# A Nanobody Against a Bacterial SRPBCC Family Protein

The starting design is a 113-residue nanobody (VHH) that lies across the helices and neighbouring loops of its target, a bacterial SRPBCC family protein. Every structure and binding effect described here is a computed prediction, and none has been measured.

Target sequence: MKKTDSKRVVREYRMVHKARPERIFPLLCPVREYDWIPLWRCELLYTQSGVAELGCVFRTDFGDQWGPETWVVSHYRPGEKIAFVRTGALRTTRYEVILEGDRDDTALTHLTWRQEITGLNPEGDKLVAAPGDEEFQAMMAALNEMLAYYLATGKSLSLAHAADKLREESAG

Starting binder: QVQLQESGGGLVQAGGSLRLSCAASGNTFSSFINGWYRQAPGKEREFVAAILTAESIEYADSVKGRFTISRDNAKNTVYLQMNSLKPEDTAVYYCASQFFRYWGQGTQVTVSS

Residues are numbered sequentially along each chain, without an antibody numbering scheme.

The binder's CDR3 rests on the helices, with Phe99 among the target's Pro38, Ala142, Met146, Leu157, Leu159, Ala162 and Leu166, and Phe100 alongside. From CDR1, Phe32 meets the target's Met139 and Met146. CDR2 covers the loop residues Leu39, Arg41 and Phe62, while framework Tyr37 hydrogen-bonds to the backbone of the target's Leu159.

Each design below is made from, and compared with, the baseline, meaning the best design up to that point.

## 1. Ser56→Ile

Ser56→Ile is predicted to be a large loss for binding. In CDR2, the serine hydrogen-bonds to the backbone of the target's Leu39 and lies against Arg41. Isoleucine touches both residues but has no hydroxyl to make the bond, and the binder's Phe32 and Phe99 also lose some packing. Nonpolar contact seems a poor substitute for this polar link, and the starting design remains the baseline.

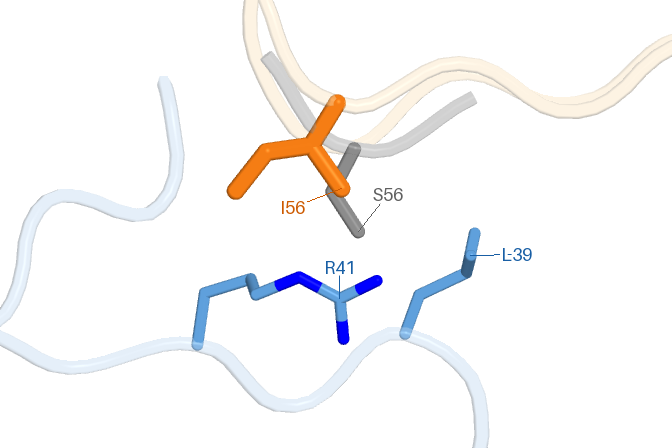
Ser56→Ile beside the target's Leu39 and Arg41, with the old side chain in gray, the new one in orange and target residues in blue. Here and below, any dashes link polar atoms that lie close in one sampled model; the text follows the consensus of the predictions, so the two can differ.

## 2. Asn27→His/Phe32→His

Following Asn27→His/Phe32→His, the target is expected to be bound far worse than by the baseline. Both positions are in CDR1, where Asn27 only grazes the target's Glu135 and Phe32 lies on Met139 and Met146. The variant has no reliable modelled placement. A polar imidazole probably suits the methionines less than a phenyl ring does, though the two replacements cannot be separated.

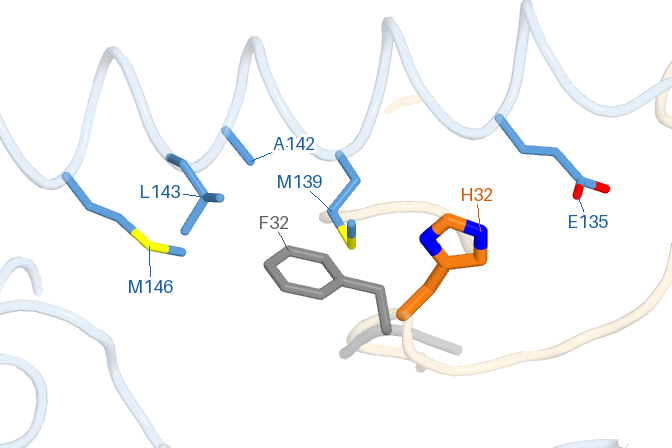
Phe32→His with the target's Glu135, Met139, Ala142, Leu143 and Met146.

## 3. Asn27→Thr/Tyr102→Leu

The Asn27→Thr/Tyr102→Leu variant looks, in the model, like neither a better nor a worse binder than the baseline. Thr27 brushes the target's Pro131 instead of Glu135. In CDR3, Leu102 gives up the tyrosine's hydrogen bond to the target's Glu134, while the binder's Thr53 and Asn73 find new contacts. That bond appears dispensable or easily offset, and neither replacement is kept.

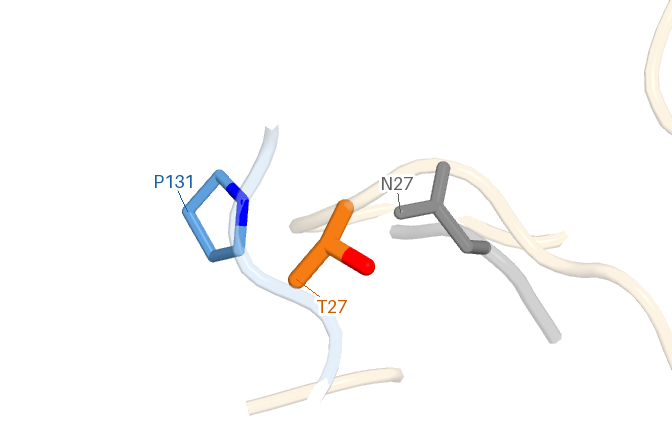
Asn27→Thr near the target's Pro131, with the old binder laid onto the new pose.

## 4. Phe32→Gly/Phe99→Gln

With Phe32→Gly/Phe99→Gln in place, the binder is predicted to underperform the baseline badly. Glycine removes the ring that covers the target's methionines, and glutamine brings a polar amide to the hydrophobic pocket around Met146 and Leu159. No dependable complex emerges. Either change could be responsible, since both take away nonpolar packing.

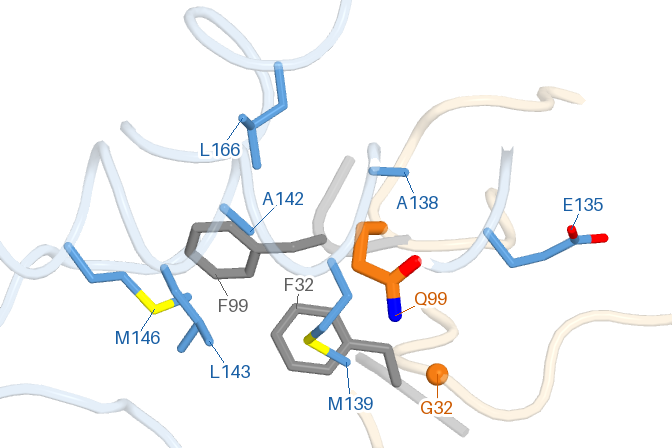
Phe32→Gly/Phe99→Gln with target residues including Met139, Ala142, Met146 and Leu166.

## 5. Ile57→Pro

Toward this target, the Ile57→Pro variant is a worse binder than the baseline by prediction. The CDR2 isoleucine scarcely reaches the target's Leu39, and proline makes no lasting contact. The binder's Ile33 and Phe99 both lose the target's Pro38. Proline restricts the backbone and lacks an amide hydrogen, so the cost may come from a change in local shape next to Ser56.

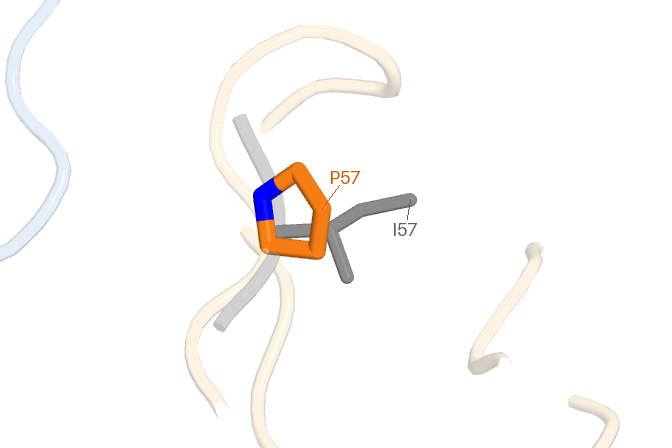
Ile57→Pro, with no target residue close enough to be drawn.

## 6. Ser56→Val/Ile57→Val

The Ser56→Val/Ile57→Val variant is expected to lose affinity for the target. Like isoleucine before it, Val56 rests on the target's Leu39 and Arg41 without the backbone hydrogen bond, and Val57 loses its light touch on Leu39. This fits a need for polarity at position 56, although Val57 may contribute. The baseline is still the starting design.

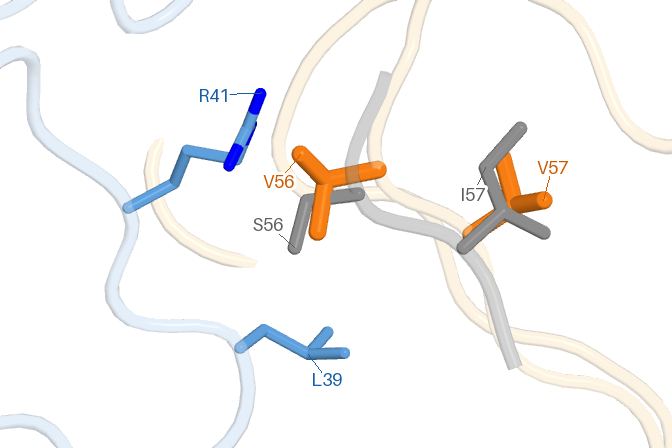
Ser56→Val/Ile57→Val beside the target's Leu39 and Arg41.

## 7. Ile57→Thr/Phe100→Leu

Ile57→Thr/Phe100→Leu is a predicted gain for binding. Thr57 stays at the fringe of the target's Leu39. In CDR3, Leu100 keeps the target's Ala162 and Ala163 and trades Leu159 for Leu166, which the binder's Phe99 releases. In the framework, Glu44 forms a salt bridge with the target's Arg167, and Arg45 no longer sits near that like charge.

A smaller side chain may let the binder settle better against the helix, but neither replacement is tested alone here. Both are carried into the new baseline.

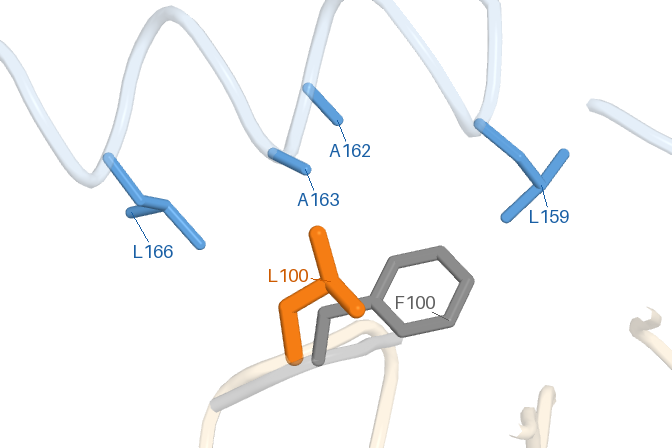
Phe100→Leu against the target's Leu159, Ala162, Ala163 and Leu166.

## 8. Leu100→Val

After Leu100→Val, the target is predicted to be bound better than by the baseline. Valine retains the target's Ala162 and Leu166 but lets go of Ala163, and the binder's Arg45 again approaches the target's Arg167. These contacts do not explain the gain. A compact side chain may simply fit more easily against the helix. The baseline now carries Thr57 and Val100.

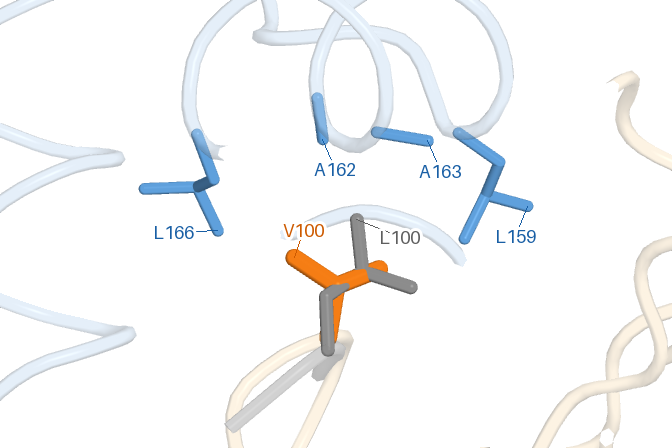
Leu100→Val against the target's Leu159, Ala162, Ala163 and Leu166.

## 9. Leu52→Gly/Glu58→Ser

The Leu52→Gly/Glu58→Ser variant looks about as good a binder as the baseline in the prediction. In CDR2, glycine forfeits the leucine's packing on the target's Leu39 and Phe62, and serine only skims Leu159, where glutamate rested. CDR1 contacts shift, with Ser31 hydrogen-bonding to the backbone of the target's Gly63 and Phe32 reaching Ile37. Those additions may offset the losses, and the baseline stays unchanged.

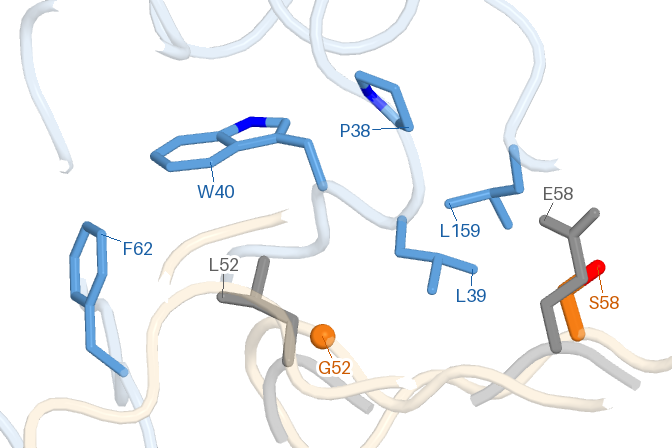
Leu52→Gly/Glu58→Ser with the target's Pro38, Leu39, Trp40, Phe62 and Leu159.

## 10. Gln98→Val/Phe99→Gly

With Gln98→Val/Phe99→Gly in place, the modelled binder falls far short of the baseline and cannot be placed with confidence. In the baseline's CDR3, Gln98 lies on the target's Ala138 and Met139, and Phe99 fills the adjacent pocket. Glycine leaves nothing to fill it and makes the loop more flexible. That is the likelier cause, though Val98 is not cleared.

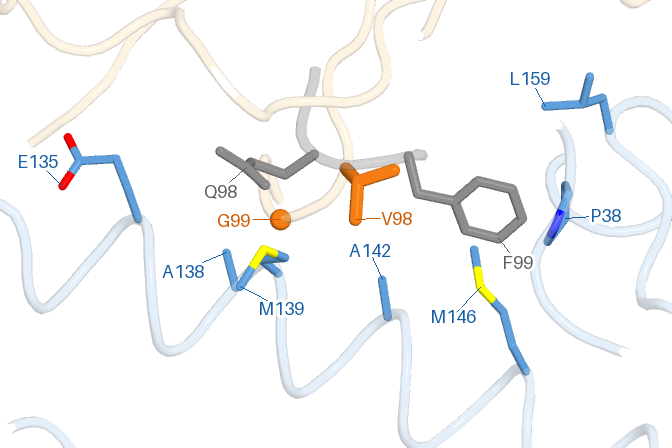
Gln98→Val/Phe99→Gly laid onto the earlier design's pose, near target residues including Ala138, Met139, Met146 and Leu159.

## 11. Phe32→Leu/Arg101→Tyr

For this target, the Phe32→Leu/Arg101→Tyr variant is computed to be a much worse binder than the baseline. Leu32 keeps the target's Met139 but misses Leu143 and Met146, which the baseline's phenylalanine reaches. In CDR3, Tyr101 adds the target's Ala142 and Leu166 to the arginine's Ala138 and Ala141. The extra packing does not rescue the design, and either the lost ring or the lost positive charge could account for the drop.

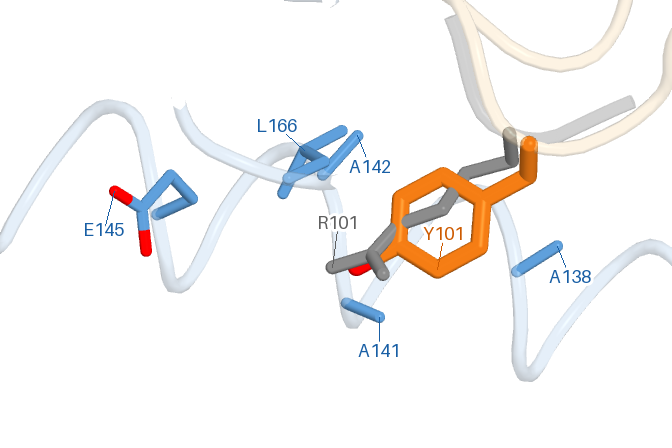
Arg101→Tyr with the target's Ala138, Ala141, Ala142, Glu145 and Leu166.

## 12. Ala54→Phe

The Ala54→Phe variant is predicted to lose much of its affinity for the target. The CDR2 alanine has no consistent contact with the target, yet phenylalanine in its place leaves the complex without a credible pose. The ring may crowd the nearby target loops or distort CDR2. A position without contacts does not necessarily have room to grow.

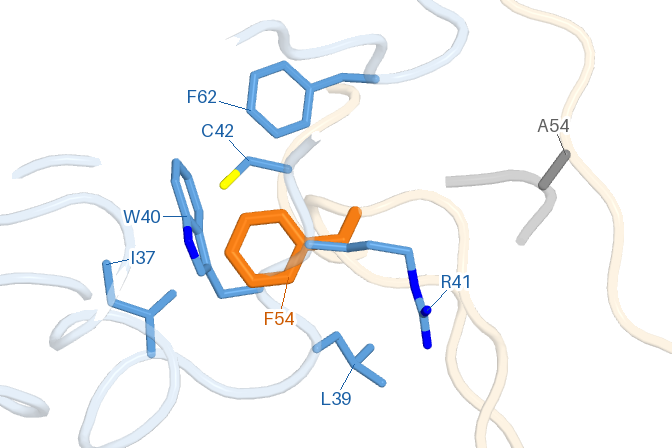
Ala54→Phe laid onto the earlier design's pose, near target residues including Leu39, Trp40, Arg41 and Phe62.

## 13. Glu55→Asp/Phe99→Gly

Glu55→Asp/Phe99→Gly is a heavy loss for predicted binding, and the model finds no convincing placement. Glu55 in CDR2 only brushes the target's Arg41, and aspartate preserves its charge. Gly99, shared with design 10, again strips out the ring that fits the hydrophobic pocket. The same result with a different partner points toward position 99.

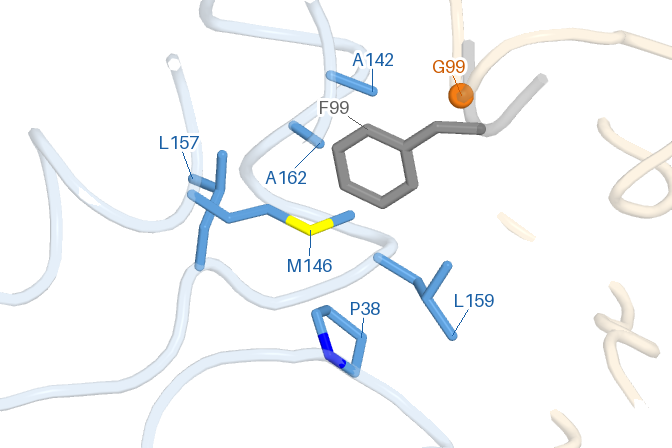
Phe99→Gly laid onto the earlier design's pose, among the target's Pro38, Ala142, Met146, Leu157, Leu159 and Ala162.

## 14. Glu58→Ser

Following Glu58→Ser, the target is expected to be bound about as well as by the baseline. Serine replaces the glutamate's packing on the target's Leu159 with glancing contacts to Leu159 and Leu39, so neither length nor charge seems essential here. By comparison, Leu52→Gly in design 9 probably also costs little. The baseline keeps Glu58.

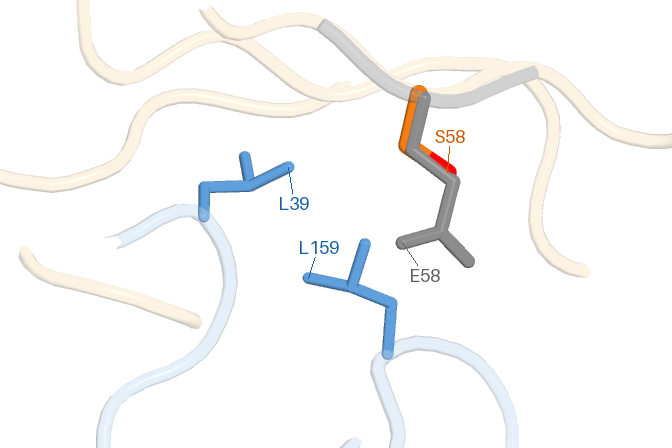
Glu58→Ser between the target's Leu39 and Leu159.

## 15. Ser56→Asn/Phe99→Ile

The Ser56→Asn/Phe99→Ile variant looks like a far worse binder than the baseline in the model. Asn56 preserves the hydrogen bond to the backbone of the target's Leu39. Ile99, however, retains only the target's Met146 from the whole pocket, and the binder's Ala50 and Glu58 also come away from Leu159. Asn56 may play a part, but the contacts suggest that position 99 needs reach and shape as well as hydrophobicity.

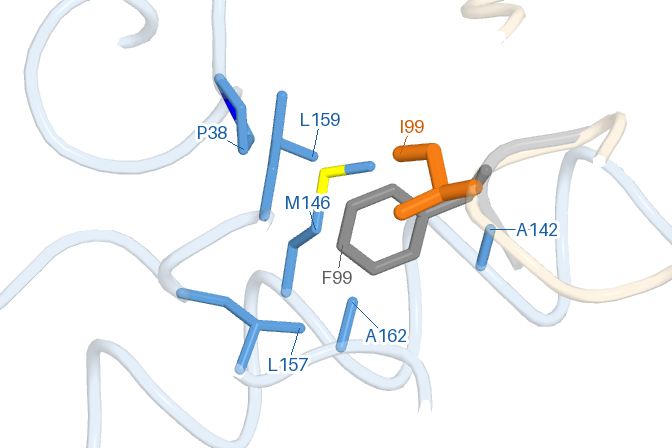
Phe99→Ile among the target's Pro38, Ala142, Met146, Leu157, Leu159 and Ala162.

## 16. Ser56→Lys/Val100→Leu

With Ser56→Lys/Val100→Leu in place, the binder is predicted to trail the baseline by a wide margin, with no trustworthy pose. Leu100 undoes the gain of design 8, but design 7 sits on the target with that same residue. Suspicion therefore falls on Lys56, which puts a long, positive side chain where serine lay against the target's positive Arg41.

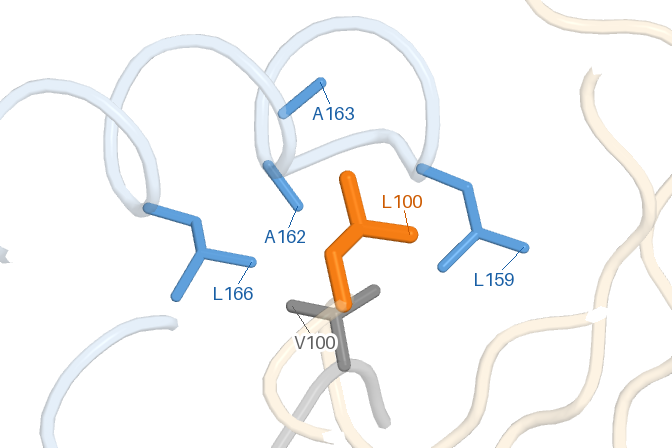
Val100→Leu with the target's Leu159, Ala162, Ala163 and Leu166.

## 17. Ile33→Phe/Phe99→Trp

Against this target, the Ile33→Phe/Phe99→Trp variant is a poorer binder than the baseline, as computed. In CDR1, Phe33 keeps the target's Pro38 and Leu39 and adds Met146, while Trp99 touches the same pocket residues as phenylalanine. Lost contacts cannot explain the result. Two enlarged side chains converging on the target's Met146 may overfill the space.

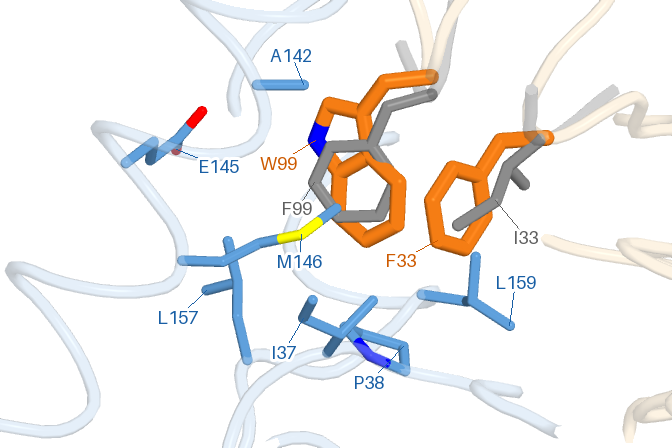
Ile33→Phe/Phe99→Trp with target residues including Pro38, Ala142, Met146 and Leu159.

## 18. Leu52→Trp/Glu55→Gln

The Leu52→Trp/Glu55→Gln variant is predicted to gain affinity for the target. Trp52 holds the leucine's contacts with the target's Leu39 and Phe62 and extends to Ile37 and Trp40. Gln55 grazes the target's Arg41 as glutamate did, now without a charge. Although the binder's Val2, Asn27 and Phe32 lose some packing, the broad indole plausibly covers this nonpolar loop surface better. Its share cannot be separated from that of Gln55, and both replacements are kept.

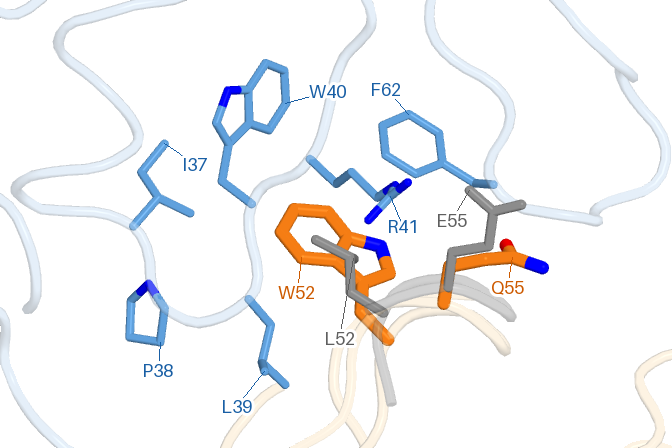
Leu52→Trp/Glu55→Gln with the target's Ile37, Pro38, Leu39, Trp40, Arg41 and Phe62.

## The resulting binder

Design 18 is the best overall. It differs from the start by Leu52→Trp/Glu55→Gln/Ile57→Thr/Phe100→Val, is predicted to bind far better, and has a confidently modelled interface.

Final binder: QVQLQESGGGLVQAGGSLRLSCAASGNTFSSFINGWYRQAPGKEREFVAAIWTAQSTEYADSVKGRFTISRDNAKNTVYLQMNSLKPEDTAVYYCASQFVRYWGQGTQVTVSS

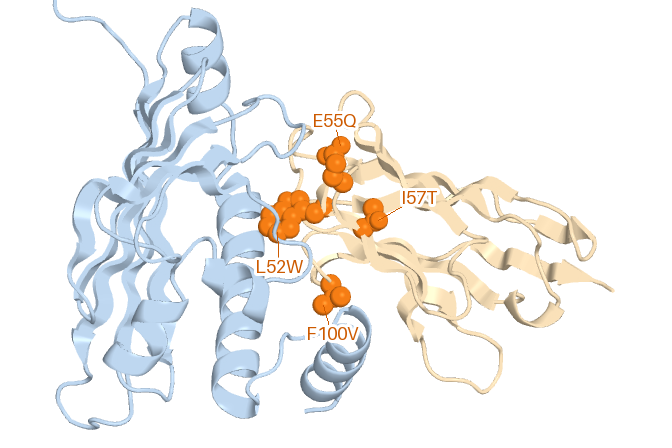
The whole final complex, with the target in pale blue, the binder in pale orange and the side chains that differ from the start as orange spheres.

## What this target wants from a binder

The predictions favor phenylalanine at binder position 99, in the pocket formed by the target's Ala142, Met146, Leu157, Leu159 and Ala162, and at position 32, over Met139. Every design that replaces either ring fares worse, although each carries a second change. At position 100, they favor a compact nonpolar residue beside the target's Ala162, with valine ahead of leucine.

On the loop side, they favor a small polar residue at binder position 56, where serine hydrogen-bonds to the backbone of the target's Leu39. Position 52 tolerates glycine, but the best design has tryptophan there, spread over the target's Ile37, Leu39, Trp40 and Phe62, together with its own Gln55 and Thr57. It also retains the framework hydrogen bonds from Tyr37 and Asn73 to the target's backbone, whose importance is untested.

Binder position 58 accepts serine, and positions 27 and 102 accept threonine and leucine as a pair. The predictions argue against a bulky ring at 54, proline at 57, a branched nonpolar or positively charged residue at 56, and enlarging 33 and 99 together.